The target is a bacterial HicB family antitoxin from a type II toxin-antitoxin system.

Target sequence: MKFVITLERDEDGIWIAECPSIPGCISQGATKDEAVASIHEAILGCLEVRAEQGMPLTVETRLVEVAVA

Starting nanobody, numbered sequentially along the chain: QVQLQESGGGLVQPGGSLRLSCAASGTGAFIGLLGWYRQAPGKERELVASIIIVGKTNYAESVEGRFTISRDNVKNTLYLQMNSLKPEDTAMYYCRDFQTKSWGQGTQVTVSS

The two are predicted to dock like this:
């Protein structure tokens, strides 16, 4: 499966990775590469817990086209 | 809005132990990545431990093997068990909810003889 992730550096310089289609799937790393490696593990763990609890694995996401100036 | 409140700090001798707690209230609390930070006088704030929703943990090298982060989903509480405390662990300790970008007010830990 493929997942979209977001990457952002916070006010303390820590890289934060999130997977928007999986509630609560967020990780951190001192570098961008570490945060990306960490979100991979977080995705696998979150999917496992949600499956064990009988929850939908992901929430619905969609692409929206927006014209911007 | 998430409100975070730390407790459990205090004065302890080197080699001693303390358990910090962080209680959360408000909507959206404790659903993602959580962490403990510390800031010693004259130093930058540093992340010492983090835990993702599924329980996987990460620690700063300086505290690995001595500190344990955990959470209680029933009580909606984050913990930091600190063992084998050293004078260099002296700092104000803060709880962080990364999803909501919320901070606690801090609890002081002082390690001295």
């Amino acid at each position: 499966m493929k997942f979209v992730i977001t990457l952002e550096r916070d006010e303390d310089g820590i890289w934060i990775a999130e997977c928007p289609s999986i509630p609560g799937c967020i990780s951190q790393g001192a570098t961008k590469d570490e945060a990306v490696a960490s979100i991979h593990e977080a995705i696998l763990g979150c999917l496992e817990v949600r499956a064990e609890q009988g929850m939908p694995l992901t929430v619905e996401t969609r692409l929206v086209e927006v014209a911007v100036a | 809005q998430v409100q975070l409140q730390e407790s459990g700090g205090g004065l302890v001798q080197p080699g001693g132990s303390l358990r910090l707690s962080c209680a959360a209230s408000g909507t959206g609390a404790f659903i993602g990545l959580l962490g403990w930070y510390r800031q010693a006088p004259g130093k930058e704030r540093e992340l010492v431990a983090s835990i993702i929703i599924v329980g996987k943990t990460n620690y700063a090298e300086s505290v690995e093997g001595r500190f344990t982060i955990s959470r209680d989903n029933v009580k909606n509480t984050l913990y930091l068990q600190m063992n084998s405390l050293k004078p260099e662990d002296t700092a104000m300790y803060y709880c962080r909810d990364f999803q909501t970008k919320s901070w606690g007010q801090g609890t002081q830990v002082t390690v001295s003889s």

Every structure and binding effect described here is a computational prediction, not a measurement.

Q: Does putting tyrosine in place of the nanobody's Ile31 and Ile52, and leucine in place of Phe98, leave binding unchanged?

A: No, predicted binding goes down, and no reliable pose emerges. Ile31 in CDR1 grazed target Gly24, Ile52 in CDR2 packed against target Ser27 and Ala42, and Phe98 in CDR3 rested on target Ile16. Any of the mutations could be responsible. The starting design remains the template, the best so far, which only an improvement replaces.

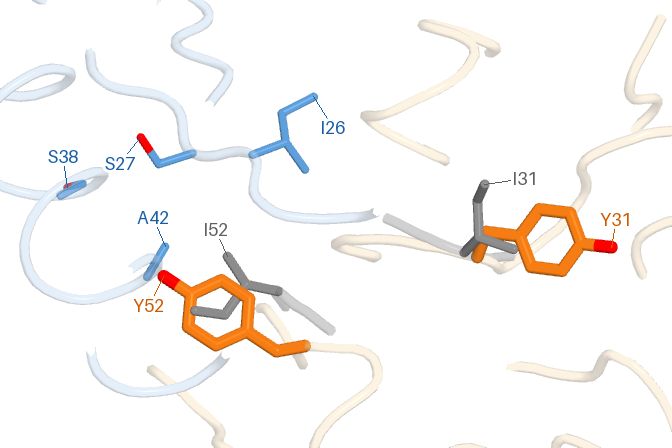
Tyrosines in place of Ile31 and Ile52 near target Ile26, Ser27 and Ala42, with old side chains gray, new ones orange and target residues blue. Dashes in these pictures mark polar contacts in a single prediction; the discussion ignores those that don't recur across predictions.

Q: I'm worried that leucine in place of Ile52 and serine in place of Val54 might wreck binding. Should I be?

A: No, they should enhance it, and this variant becomes the template. Leu52 keeps the old contacts and adds target Glu41. Its CDR2 neighbor at 54 leaves target Gly45 and hydrogen-bonds to Glu41, whose carboxylate suits a hydroxyl. Elsewhere, Ile53 gains target Cys46, Gln99 gains target Ile26, and Asn58 hydrogen-bonds to target Gln28. The two mutations share the credit.

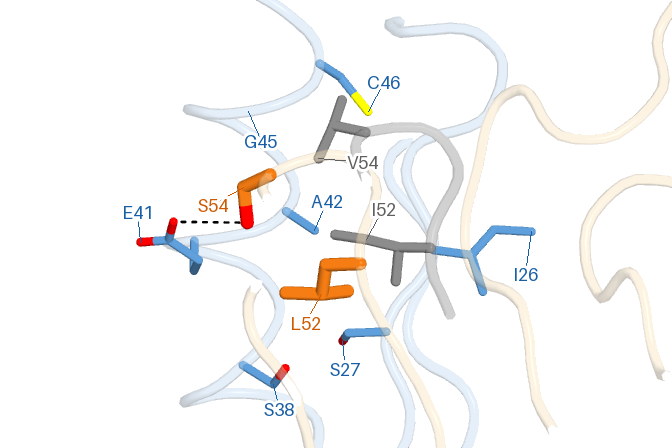
Leucine in place of Ile52 and serine in place of Val54, with target Ser27, Glu41, Ala42 and Gly45.

Q: Can valine in place of Ser50, with proline in place of Leu52, be regarded as beneficial?

A: No, the pair is predicted to be strongly detrimental, with no dependable pose. Valine cannot reproduce Ser50's hydrogen bond to target Gln28, and proline may distort CDR2 where Leu52 met the target's helix.

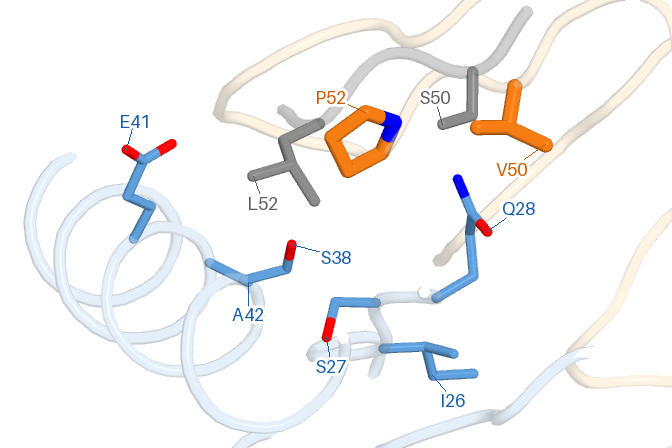
Valine in place of Ser50 and proline in place of Leu52, near target Gln28, Glu41 and Ala42.

Q: Is a variant with phenylalanine in place of Leu33, valine in place of Ile53 and serine in place of Gln99 worth pursuing?

A: No, it is expected to bind far worse, and its placement is uncertain. Leu33 in CDR1 lay across target strand residues Ile26, Ser27 and Gln28, where a ring may fit poorly. The other mutations shorten side chains that touched target Gly45 and Cys46 (Ile53) and Gly24 and Ile26 (Gln99).

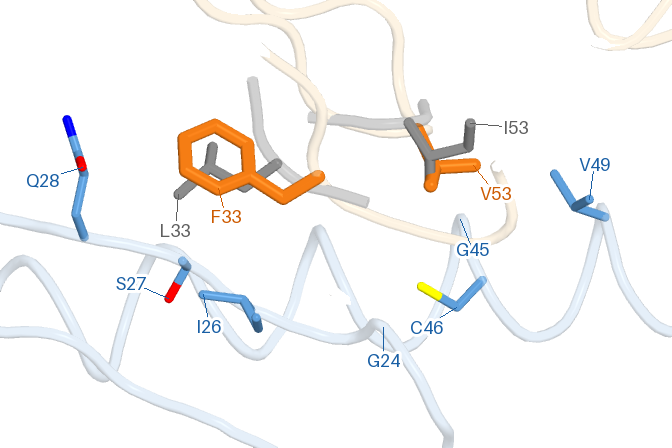
Phenylalanine in place of Leu33 and valine in place of Ile53, with target Ile26 to Gln28, Gly45 and Cys46.

Q: Does glycine in place of Leu52, with tyrosine in place of Phe98, leave binding unchanged?

A: No, predicted binding falls sharply, without a trustworthy pose. Glycine removes the side chain that spanned target Ser27, Glu41 and Ala42, while tyrosine adds a hydroxyl near greasy target Ile16. Either could be costly.

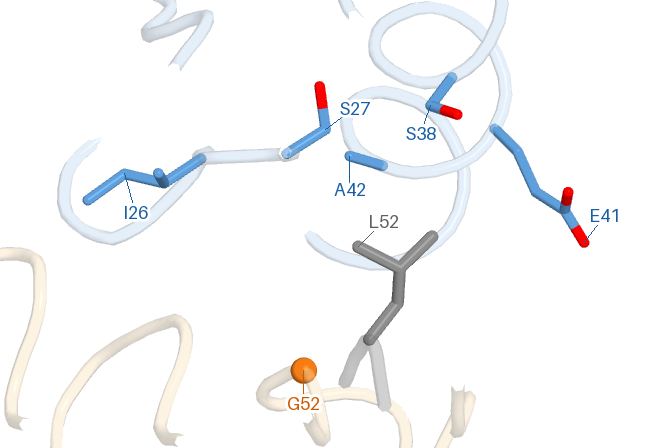
Glycine in place of Leu52, near target Ser27, Glu41 and Ala42.

Q: Should I worry about glycine in place of Ser54, methionine in place of Arg96 and asparagine in place of Gln99?

A: Yes, binding is predicted to worsen greatly, and no convincing complex forms. Glycine gives up the hydroxyl that bonded to target Glu41. In CDR3, methionine removes a positive charge that skimmed target Glu11, and asparagine has less reach toward target Gly24 and Ile26.

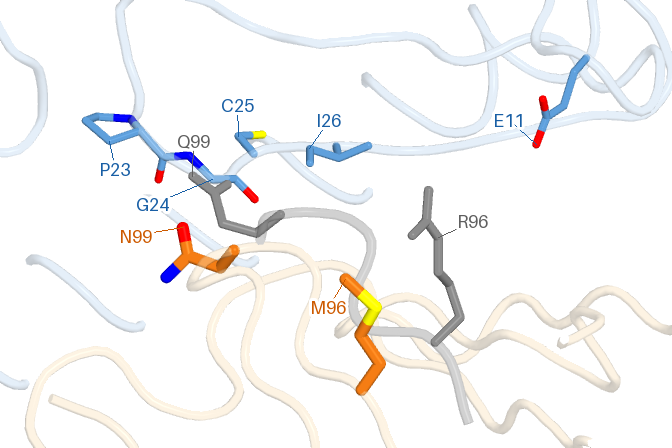
Methionine in place of Arg96 and asparagine in place of Gln99, with target Glu11, Gly24 and Ile26.

Q: Can serine in place of Gly32, with arginine in place of Leu52, be considered helpful?

A: No, the modelled effect is very harmful, leaving the pose unresolved. Gly32 in CDR1 only brushed target Gly24, but may need its backbone freedom. Arginine could in principle pair with target Glu41, yet may be too long and polar for leucine's site.

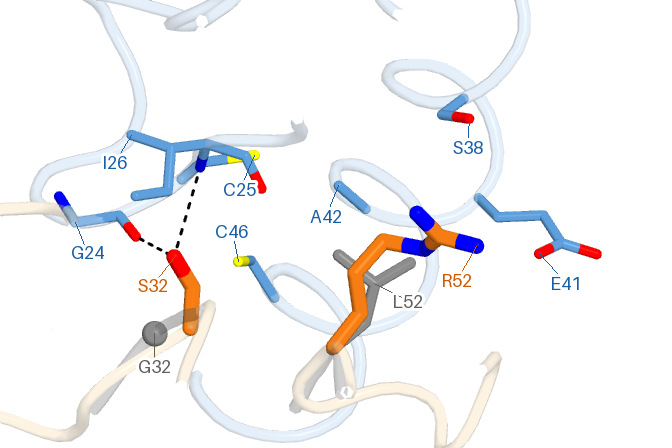
Serine in place of Gly32 and arginine in place of Leu52, near target Gly24, Glu41 and Ala42.

Q: Is isoleucine in place of both Leu33 and Leu52 worth pursuing?

A: No, this variant is predicted to bind far worse and lacks a credible pose. Isoleucine is similarly greasy but branches closer to the backbone. The starting design docked with Ile52, so suspicion falls on position 33 and its fit against target Ile26 to Gln28, though this round cannot prove it.

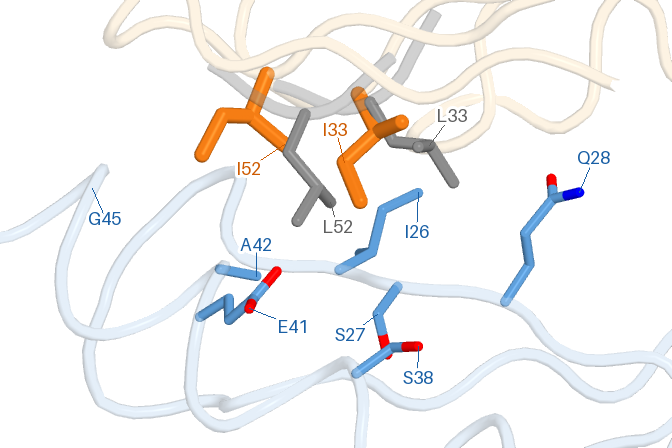
Isoleucines in place of Leu33 and Leu52, with target Ile26 to Gln28, Glu41 and Ala42.

Q: Does methionine in place of Leu33 and Phe98, with isoleucine in place of Ser50, leave binding unchanged?

A: No, computed binding drops steeply, with no settled pose. Flexible chains replace firmer shapes against the target's Ile26 strand and Ile16, and the hydroxyl bonded to target Gln28 disappears. Hydrophobicity alone seems insufficient.

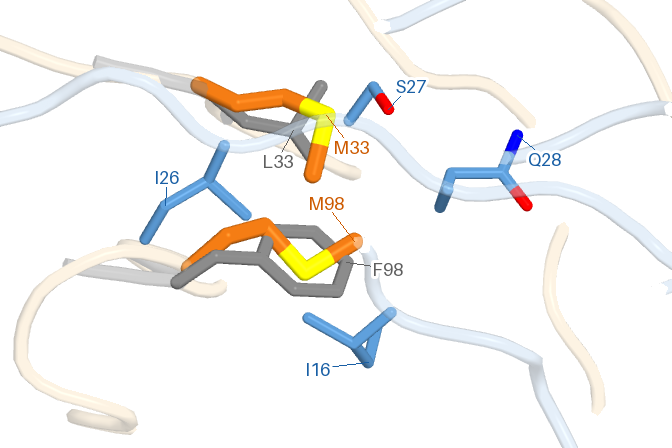
Methionines in place of Leu33 and Phe98, laid onto the template's pose beside target Ile16 and Ile26 to Gln28.

Q: I'm worried about tyrosine in place of Leu52 and glycine in place of Ser54. Should I be?

A: Yes, binding is expected to be much weaker, and the docking is unreliable. Both original residues touched target Glu41. The ring may crowd the site, and glycine loses a hydrogen bond, but neither has been tested alone.

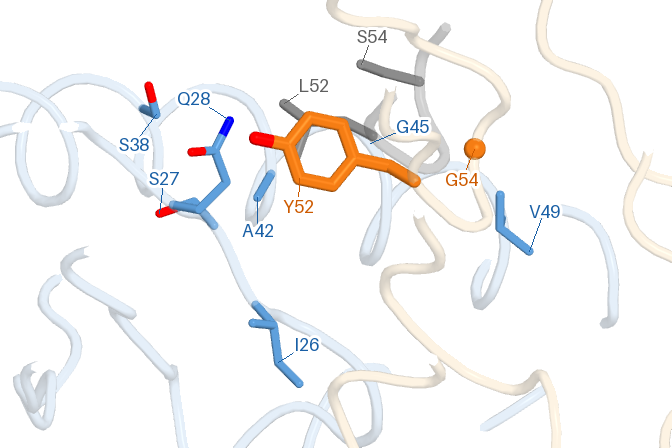
Tyrosine in place of Leu52 and glycine in place of Ser54, near target Ser27, Ala42 and Gly45.

Q: Can tyrosine in place of Gln99 be regarded as beneficial?

A: Yes, it is predicted to help, and it joins the template. This CDR3 position keeps target Gly24 and trades Ile26 for Pro23. Aromatic rings pack well against proline and the exposed backbone at glycine, a plausible reason for a gain that belongs to this mutation alone.

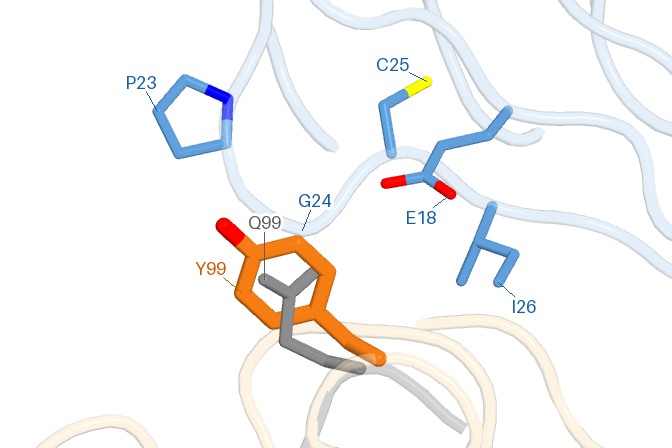
Tyrosine in place of Gln99, with target Pro23, Gly24 and Ile26.

Q: Is a variant with isoleucine in place of Phe30, leucine in place of Ile31 and valine in place of Ile53 worth pursuing?

A: Yes, it is predicted to bind better and becomes the template. Phe30 in CDR1 had no steady contact, whereas Ile30 packs against Val49 and Arg50 on the target's helix. Leu31 loosens against target Gly24, and Val53 retains target Gly45 and Cys46.

Gly32 gains a backbone-to-backbone hydrogen bond with target Gly24, and framework Arg45 packs against target Asp12, while Ser50 loses its packing against target Gln28. A reseated CDR1 may explain the gain, although no mutation is isolated.

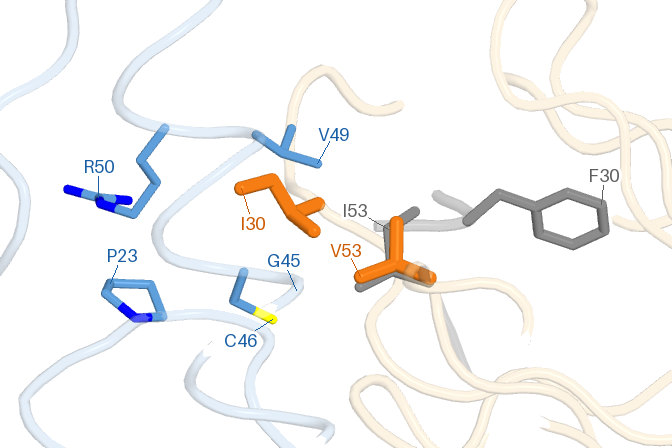
Isoleucine in place of Phe30 and valine in place of Ile53, with target Gly45, Cys46, Val49 and Arg50.

Q: Does leucine in place of Ile30, with glutamate in place of Phe98, leave binding unchanged?

A: No, predicted binding goes far down. Leu30 keeps target Val49 and swaps Arg50 for Cys46. Phe98 covered target Ile16 and Ile26, but Glu98 only grazes Ile26 and Gln28. Framework residues Tyr37, Arg45 and Leu47 also lose packing against target Ile14, Asp12 and Gln28, respectively. A charge on this greasy patch is the likelier culprit.

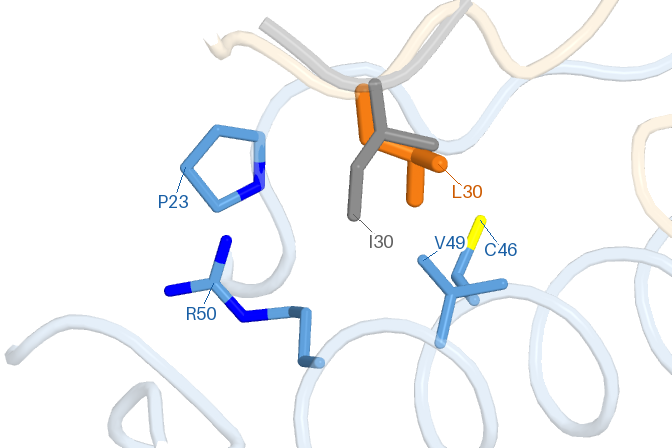
Leucine in place of Ile30, with target Cys46, Val49 and Arg50.

Q: Should I worry about aspartate in place of Ala29 and threonine in place of Asn58?

A: No, they seem to leave predicted binding about the same, and neither is carried forward. Position 29 in CDR1 goes from no steady contact to brushing target Pro23, and Thr58 in CDR2 preserves the hydrogen bond to target Gln28. New contacts of Ile30 with target Cys46 and Phe98 with target Gln28 bring no clear gain.

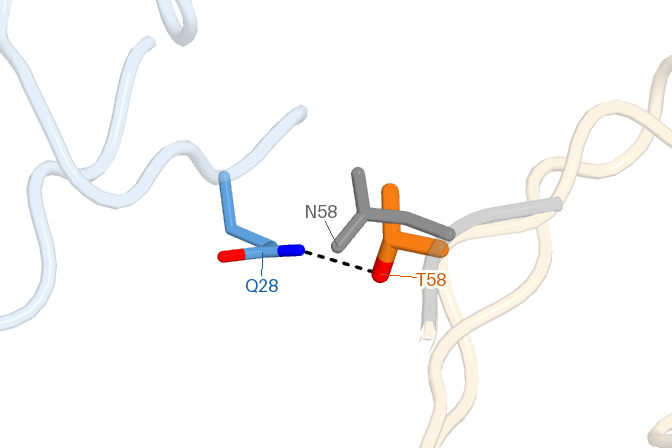
Threonine in place of Asn58, beside target Gln28.

Q: Can isoleucine in place of Ser54, with lysine in place of Phe98, be considered beneficial?

A: No, the predicted loss is large. Ile54 touches target Glu41 and Gly45 but lacks serine's hydrogen bond. Lys98 abandons target Ile16 and Ile26 for a salt bridge with Asp10 and a hydrogen bond to Gln28.

Lys56 and Arg96 gain salt bridges to target Glu41 and Glu11, and Tyr37 hydrogen-bonds to target Asp12. However, Tyr37 leaves target Ile14, and Arg45 loses its Glu11 salt bridge and Asp12 packing. The new polar links apparently cannot repay these losses.

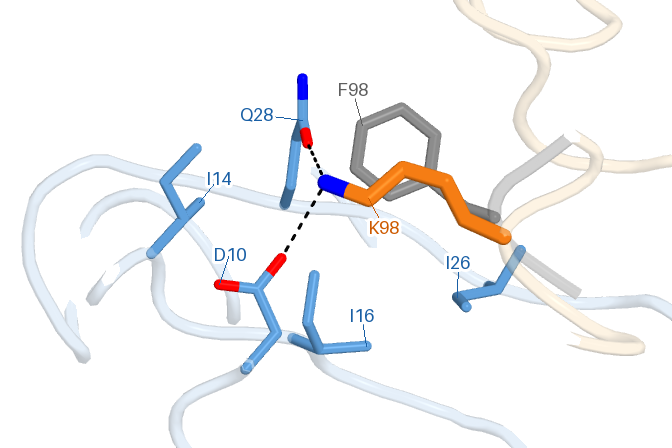
Lysine in place of Phe98, with target Asp10, Ile16, Ile26 and Gln28.

Q: Is tryptophan in place of Leu31, with isoleucine in place of Tyr99, worth pursuing?

A: No, modelled binding is far worse, with no secure pose. Tryptophan adds bulk where leucine scarcely met target Gly24, and isoleucine removes the ring that lay against target Pro23 and Gly24. Either may be to blame.

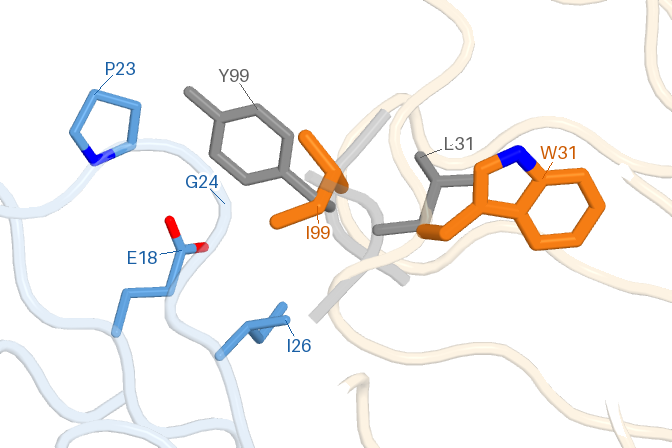
Tryptophan in place of Leu31 and isoleucine in place of Tyr99, near target Pro23 and Gly24.

Q: Which design comes out best?

A: The template from round twelve, with Ile30, Leu31, Leu52, Val53, Ser54 and Tyr99. It is predicted to bind far better than the start, with a confidently modelled interface.

Final sequence: QVQLQESGGGLVQPGGSLRLSCAASGTGAILGLLGWYRQAPGKERELVASILVSGKTNYAESVEGRFTISRDNVKNTLYLQMNSLKPEDTAMYYCRDFYTKSWGQGTQVTVSS

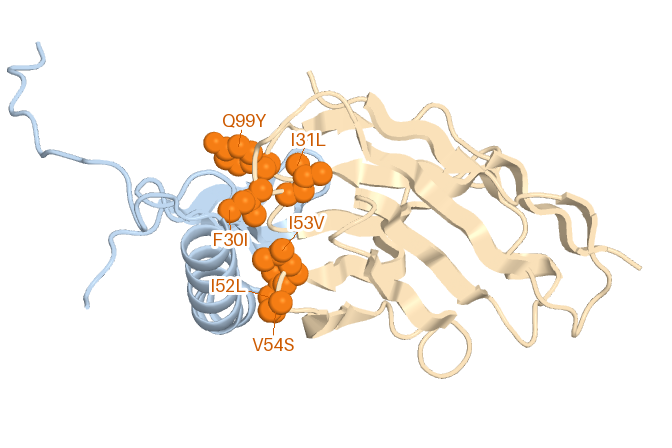
The final complex, with the target pale blue, the nanobody pale orange and side chains that differ from the start as orange spheres.

Q: What does this target want from a binder?

A: The predictions favor closely fitted hydrophobic side chains on its strands: Leu33 across target Ile26 to Gln28, Phe98 over target Ile16 and Ile26, and Tyr37 and Leu47 on target Ile14. Along its helix, they favor aliphatic residues at binder positions 30, 52 and 53. The target's Pro23 and Gly24 loop suits a ring at 99 and a backbone hydrogen bond from Gly32.

The favored polar partners are Ser54 for target Glu41, Ser50 and either asparagine or threonine at 58 for target Gln28, and Arg45 for target Glu11 and Asp12.

The predictions discourage charge at 98, replacing Leu33 or Ser50, removing the hydroxyl at 54, and tyrosine, arginine, glycine or proline at 52. These cautions all come from combined mutations, so each individual verdict remains an inference.